# Mutations in a minibinder against a Bacteroidota lipoprotein

The target was a lipoprotein from Bacteroidota, or possibly one domain of it.

Target sequence: MNNINKTIMFFLSFVLFSCNENLSLNEKDVIKYDYLKPFLISNKTDFEGKHNIDTEDFEFSYEVVNTKRVLNEIDEKAKRESWHKRNLNTNTISYSKEIEIFKSELSLVVVNIKILENDNRIYFEIK

Starting binder sequence: DLLFMYLYQYQKHMRKFASAVGSHNNKKTIKYGEKVLKYMDKSLKESKKTGMFYGEIKEFFKDKLPNLKEYVEKLKAQ

The predicted pose of the binder on its target:
Amino acid sequence: MNNINKTIMFFLSFVLFSCNENLSLNEKDVIKYDYLKPFLISNKTDFEGKHNIDTEDFEFSYEVVNTKRVLNEIDEKAKRESWHKRNLNTNTISYSKEIEIFKSELSLVVVNIKILENDNRIYFEIK
Amino acid sequence: DLLFMYLYQYQKHMRKFASAVGSHNNKKTIKYGEKVLKYMDKSLKESKKTGMFYGEIKEFFKDKLPNLKEYVEKLKAQ
Repeated sequence: MNNINKTIMFFLSFVLFSCNENLSLNEKDVIKYDYLKPFLISNKTDFEGKHNIDTEDFEFSYEVVNTKRVLNEIDEKAKRESWHKRNLNTNTISYSKEIEIFKSELSLVVVNIKILENDNRIYFEIK
Repeated sequence: DLLFMYLYQYQKHMRKFASAVGSHNNKKTIKYGEKVLKYMDKSLKESKKTGMFYGEIKEFFKDKLPNLKEYVEKLKAQ
């Protein structure tokens, strides 16, 4: 069992890097994903997003007045919704959660948050 | 290789299915769910025909296939 899962994942990973076409997304497209609510705070401006139509990965970013306060708010909300937090490095925070898509089948969602020095824009990568 | 192409199509449509479920898009959920079922079946048939990984693929899809089929059929009945 482990060998077939590893073999399948190995071959499939080579193909996932073959296409990178992106389309623009707006906020109303992203709010349809209920599990992303902790990452879409109310006091934000200038929302930008794009969607890779081949991988279903997407990115969004927005501006806030106080990045530290908003990151704390996001952390509190994500914790309440059972997201697992991991600090990847000083500029990147990762949240992960498994969602059930049908009986006994889980899908892993990963949200990477990037913080740039001297920037009031927060960047999200959804995988 | 035909088997690996079918497994690629399975994984690709499973990602699209999961996204459709997550966004509550029932039409796309049904559409991509049927595609996933199609490529599960093609993978099983090709694996059996060639003898490549048949036992492993059969075990991998054992519960996924009937569970997904039941889920898609329930959505279509709504």

All structures and effects on binding described here were predicted by computation, and none was measured.

## Binder contacts around target Phe102 and the target's N-terminal segment

With isoleucine in place of binder Met14 and asparagine in place of His24, variant 1 ranked far worse than its parent sequence, the starting design. Met14, in helix 1, had rested on target Phe102, while the loop residue His24 had hydrogen-bonded to target Asp34. The variant could not be placed reliably, and the two effects could not be separated.

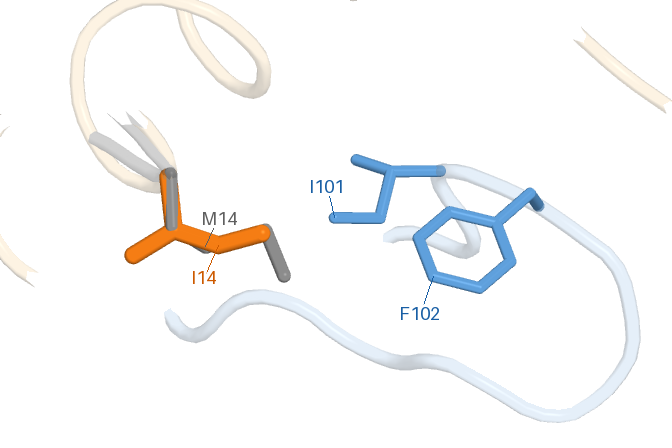
Isoleucine (orange) in place of binder Met14 (gray), overlaid on the parent pose with target Ile101 and Phe102 (blue). Here and below, any dashes link polar atoms that lie close in one sampled model; the text counts only contacts that most of the models share.

Variant 2 had tyrosine in place of Phe60 and lysine in place of Leu68, and predicted affinity fell steeply. Phe60, in helix 3, had only grazed target Asn5 and Ile8, whereas Leu68, in helix 4, had lain against target Phe102. No dependable complex emerged, perhaps because lysine substituted poorly for leucine's compact hydrophobic surface.

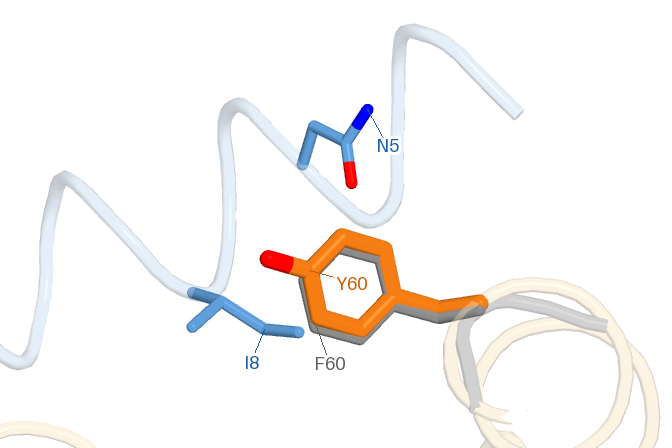
Tyrosine in place of binder Phe60, overlaid on the parent pose with target Asn5 and Ile8.

Glutamine in place of Leu7 and phenylalanine in place of binder Glu56, in variant 3, were strongly disfavored by the calculation. Leu7, in helix 1, had brushed target Leu12, and the helix 3 glutamate had contacted target Ile4. The variant's placement was uncertain, and these modest contacts did not explain so large a loss.

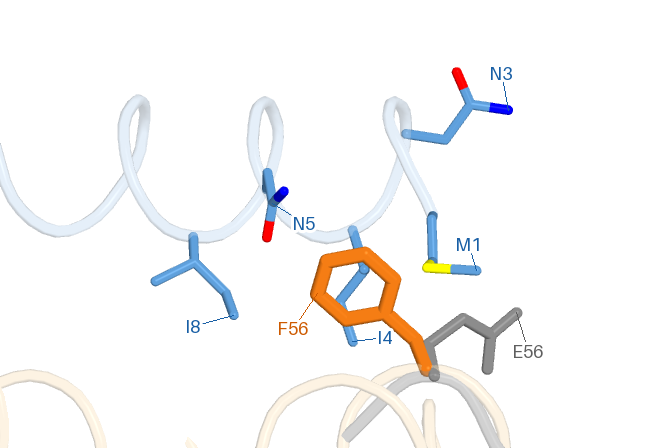
Phenylalanine in place of binder Glu56, overlaid on the parent pose near target Met1, Ile4 and Ile8.

## The polar face of helix 1 and the flanking helices

Variant 4, with tyrosine in place of Arg15 and valine in place of Ser23, was far inferior by the score. In helix 1, Arg15 had formed a salt bridge with target Asp57 and a hydrogen bond to the backbone of target Thr55, while Ser23 had touched target Tyr33. Losing the charge may have mattered, but no trustworthy pose was available to check.

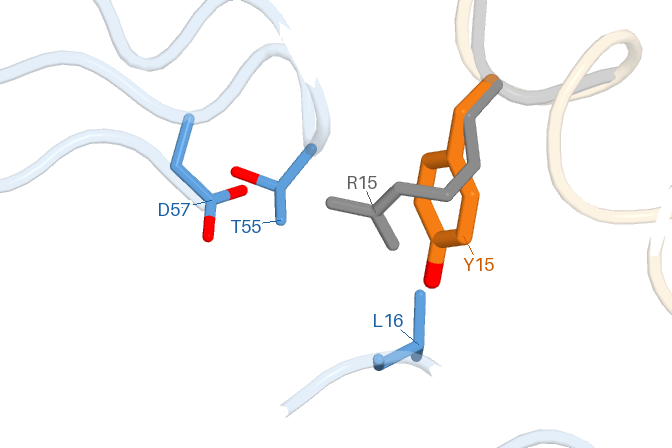
Tyrosine in place of binder Arg15, overlaid on the parent pose with target Leu16, Thr55 and Asp57.

Leucine in place of Ile57 and threonine in place of Glu59, both in helix 3, left variant 5 about level with the parent sequence, which was retained. Position 57 had no persistent target contact with either side chain. Thr59 gave up the glutamate's contact with target Met1, suggesting that it contributed little.

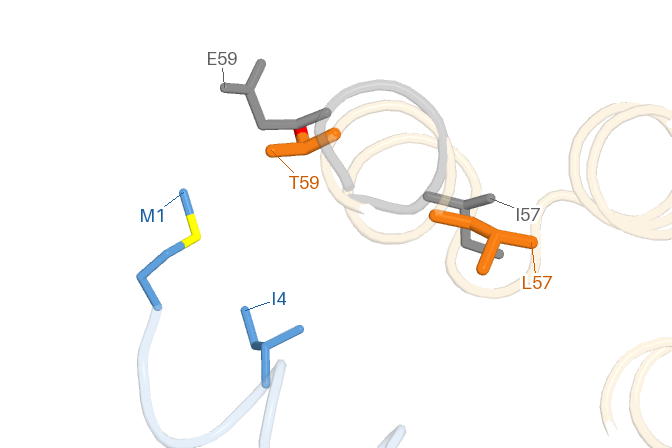
Threonine in place of binder Glu59 and leucine in place of Ile57, with target Met1 and Ile4.

Variant 6 combined serine in place of Val21 with phenylalanine in place of Tyr71 and was predicted to impair binding severely. Val21 in helix 1 and Tyr71 in helix 4 had covered the target strand residues Ile101 and Phe102, respectively. Either the reduced hydrophobic surface at 21 or the missing hydroxyl at 71 could explain why no convincing complex was found.

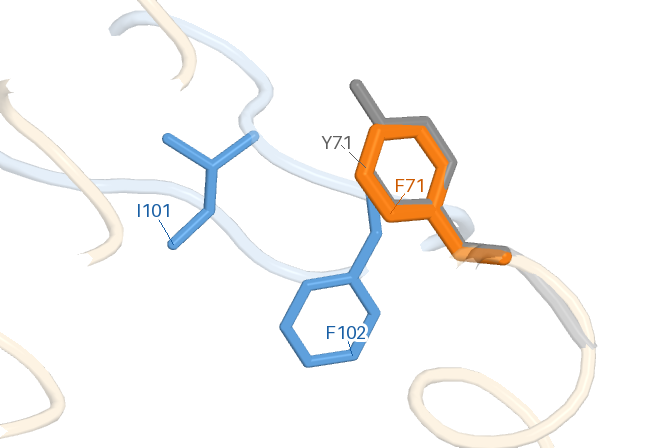
Phenylalanine in place of binder Tyr71, overlaid on the parent pose with target Ile101 and Phe102.

With aspartate in place of Glu59 and threonine in place of Leu68, variant 7 ranked far worse and lacked a reliable pose. Because the contact with target Met1 had seemed dispensable in variant 5, the likelier cause was Thr68, shorter and more polar than the leucine that had met target Phe102.

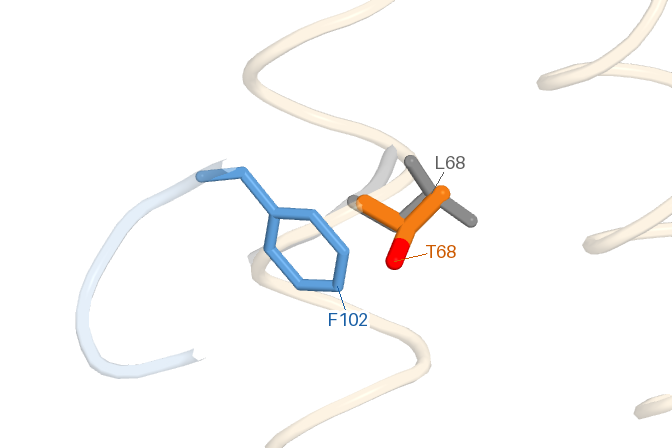
Threonine in place of binder Leu68, overlaid on the parent pose with target Phe102.

Variant 8 carried asparagine in place of both Arg15 and Ser19, and predicted affinity fell sharply. Ser19, one helical turn from Arg15, had hydrogen-bonded to target Tyr33 and Glu56. Asparagine could not reproduce arginine's salt bridge and may have disturbed serine's bonds, although the modelled complex was too uncertain to tell.

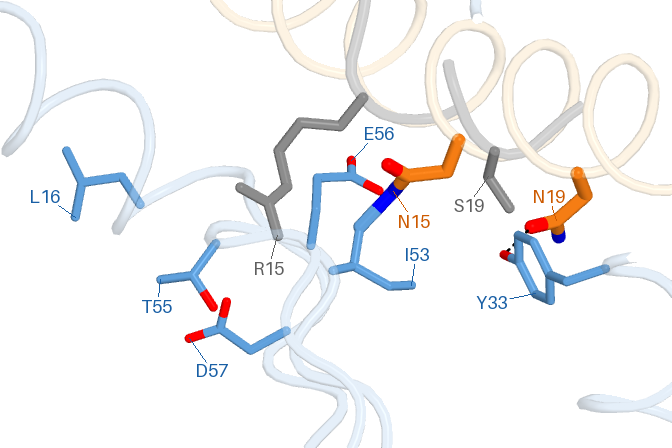
Asparagine in place of binder Ser19 and Arg15, near target Tyr33, Thr55, Glu56 and Asp57.

Leucine in place of Tyr8 and lysine in place of Ser19 made little difference to the ranking of variant 9, and neither was kept. Leu8, in helix 1, lost the tyrosine's contact with target Val15. Lys19 exchanged serine's hydrogen bonds for a salt bridge to target Asp57 and lay against target Glu56 and Phe58.

The binder also shifted. Its Lys16 moved a hydrogen bond from the backbone of target Ile53 to that of Asp54, and its Lys28 took over Lys16's salt bridge to target Glu56. The new interactions with this acidic patch apparently offset those lost.

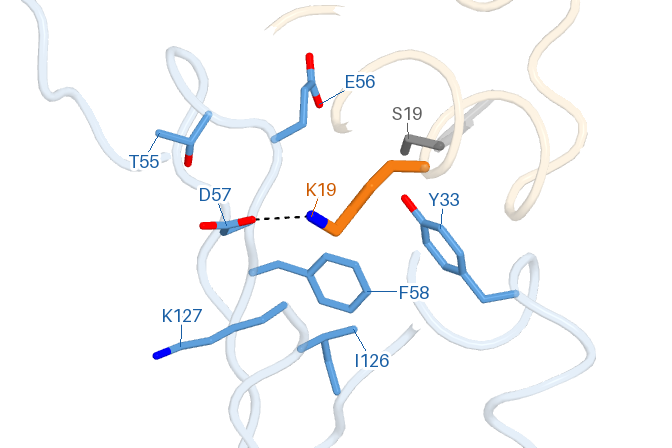
Lysine in place of binder Ser19, near target Tyr33, Glu56, Asp57 and Phe58.

## The binder's N-terminus and the length of helix 1

Variant 10, with glutamine in place of Leu7 and glutamate in place of Gln11, was favored by the calculation and became the parent sequence. Leu7 had lightly touched target Leu12, and Gln11 had leaned on target Leu16, but neither replacement kept a steady contact. The contacts therefore did not explain the gain. Tolerance of Gln7 here pointed to binder Phe56 as the probable liability in variant 3.

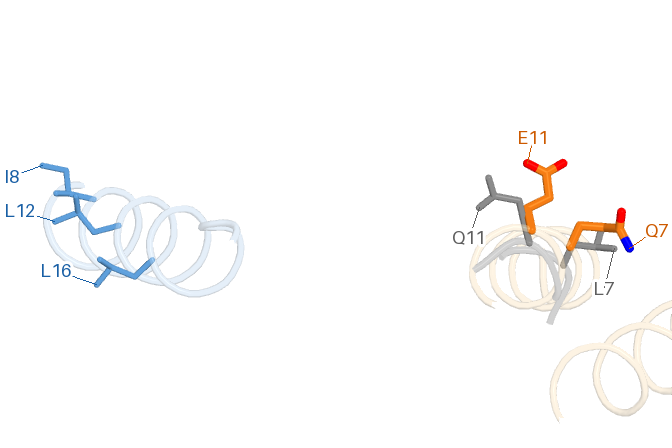
Glutamate in place of binder Gln11 and glutamine in place of Leu7, with target Ile8, Leu12 and Leu16.

Leucine in place of Phe17 and lysine in place of Leu65, in variant 11, were predicted to improve binding, and both were carried forward. Phe17 had spanned target Ile101 and Phe102, whereas Leu17 met only Phe102, and binder Met14 gained a contact with target Glu105. Position 65, in helix 4, had no lasting target contact before or after. The smaller leucine may have eased local packing, but neither mutation was tested alone.

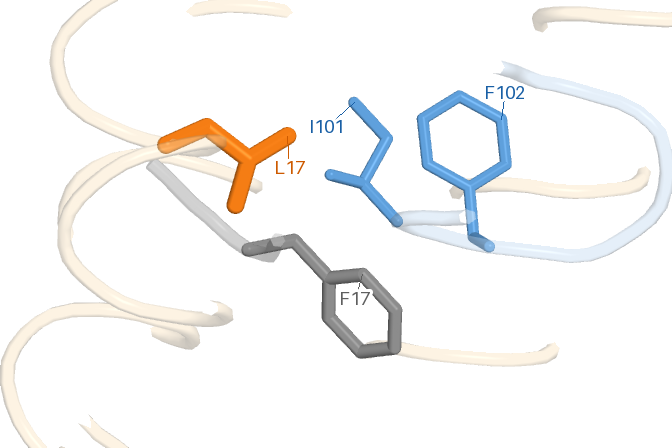
Leucine in place of binder Phe17, with target Ile101 and Phe102.

With serine in place of Asp1 and isoleucine in place of Met40, variant 12 had essentially unchanged predicted affinity and was not adopted. Consistent with this, neither the terminal position nor the helix 2 position steadily engaged the target in either form.

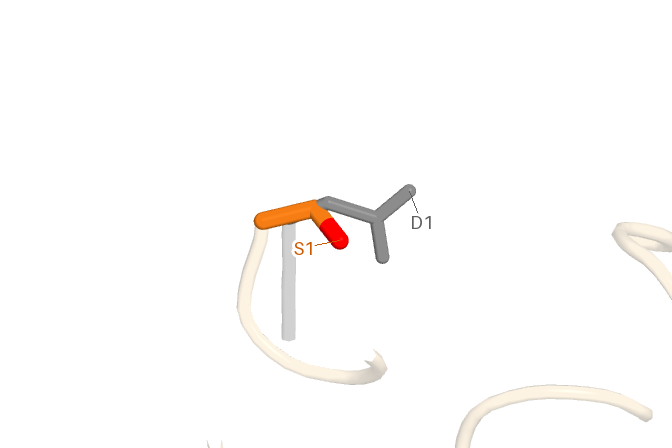
Serine in place of binder Asp1, with no target residue near enough to draw.

## Helix 4 and outlying positions of helix 1

Variant 13, with glutamine in place of Arg15 and leucine in place of Asn67, ranked far worse. In this parent sequence Arg15 only skimmed target Thr55 and Glu56. Asn67, in helix 4, sat against target Phe102 and Lys103 and hydrogen-bonded to the latter's backbone. A leucine side chain cannot make that bond, which may help explain the absence of a well-defined complex.

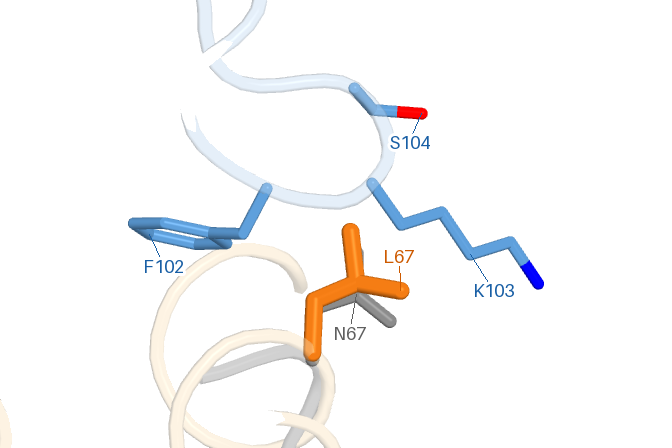
Leucine in place of binder Asn67, overlaid on the parent pose with target Phe102, Lys103 and Ser104.

Phenylalanine in place of Arg15 and glutamate in place of Leu68 made variant 14 far inferior by the score, with no credible placement. A carboxylate against target Phe102 would probably be costly to bury. Arg15 may also have mattered despite its marginal contacts, since every variant lacking it fared badly.

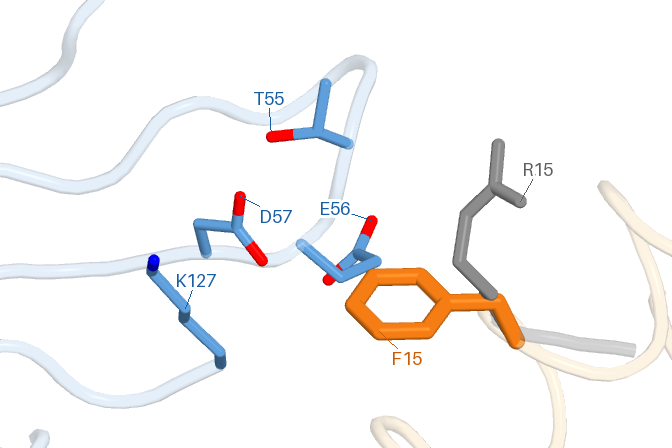
Phenylalanine in place of binder Arg15, overlaid on the parent pose near target Thr55, Glu56 and Asp57.

Variant 15 had serine in place of Asp1 and leucine in place of Gln7, and ranked about the same, leaving the parent sequence unchanged. Neither position held a stable target contact before or after. Since Ser1 had also appeared neutral in variant 12, this reversal suggested that Glu11 contributed more than Gln7 to the gain in variant 10.

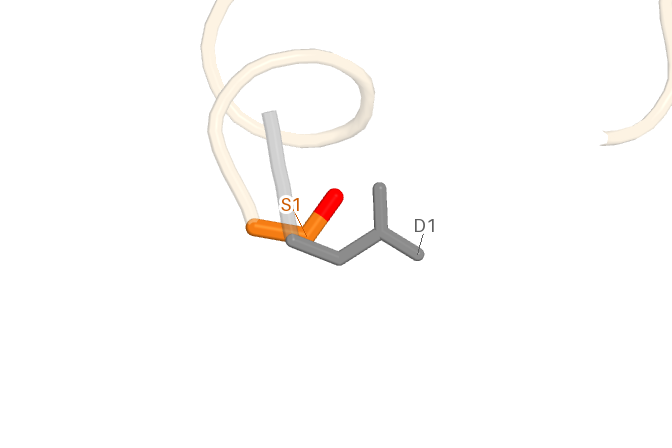
Serine in place of binder Asp1, with no target residue within drawing range.

Isoleucine in place of Phe4 and phenylalanine in place of Leu68, in variant 16, were heavily disfavored by the calculation. Position 4, in helix 1, had no consistent target contact in either form. Phe68 reached target Phe102 and Glu105, but the binder moved. Its Leu17 left target Phe102, its Lys64 stopped packing against target Glu105, and its Asn67 lost the hydrogen bond to target Lys103. The larger ring at 68 may have pushed these neighboring contacts apart.

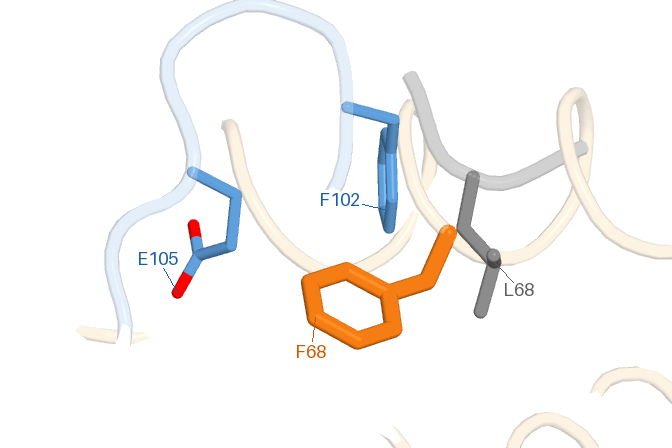
Phenylalanine in place of binder Leu68, with target Phe102 and Glu105.

## The interface as a whole

The best design was variant 11, which carried Gln7, Glu11, Leu17 and Lys65. It ranked far better than the starting design, and its interface was predicted with confidence.

Final binder sequence: DLLFMYQYQYEKHMRKLASAVGSHNNKKTIKYGEKVLKYMDKSLKESKKTGMFYGEIKEFFKDKKPNLKEYVEKLKAQ

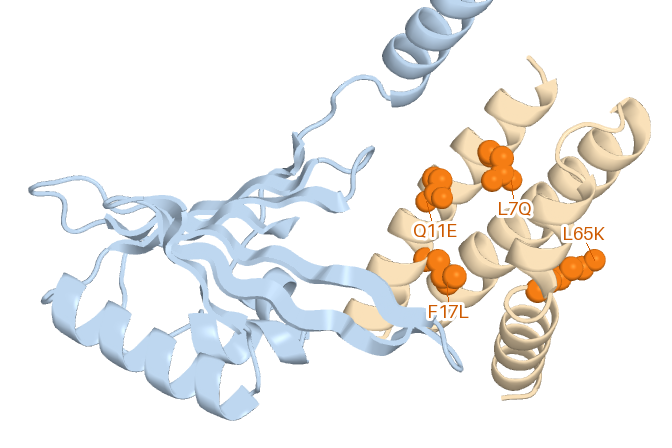
The final complex, with the target pale blue, the binder pale orange and side chains that differ from the start as orange spheres.

The predictions favored hydrophobic cover of two adjacent target strand residues, with binder Ala18 and Val21 on Ile101, and binder Leu17, Leu68 and Tyr71 on Phe102. Beside them, binder Asn67 supplied an amide for the backbone of target Lys103, while binder Met14 packed against target Glu105 and binder Lys64 paired with its charge.

A second, polar patch suited cationic and hydrogen-bonding side chains. Binder Lys16 engaged target Glu56 and the Ile53 backbone, Ser19 bonded to target Tyr33 and Glu56, Ser23 touched target Tyr33, and His24 bonded to target Asp34. Lysine was also tolerated at 19, and steady contacts with the target's N-terminal segment appeared unnecessary.

Although mutations were always tested in pairs, the predictions argued most consistently against replacing Arg15 and against charged, small polar or bulky aromatic side chains in place of Leu68.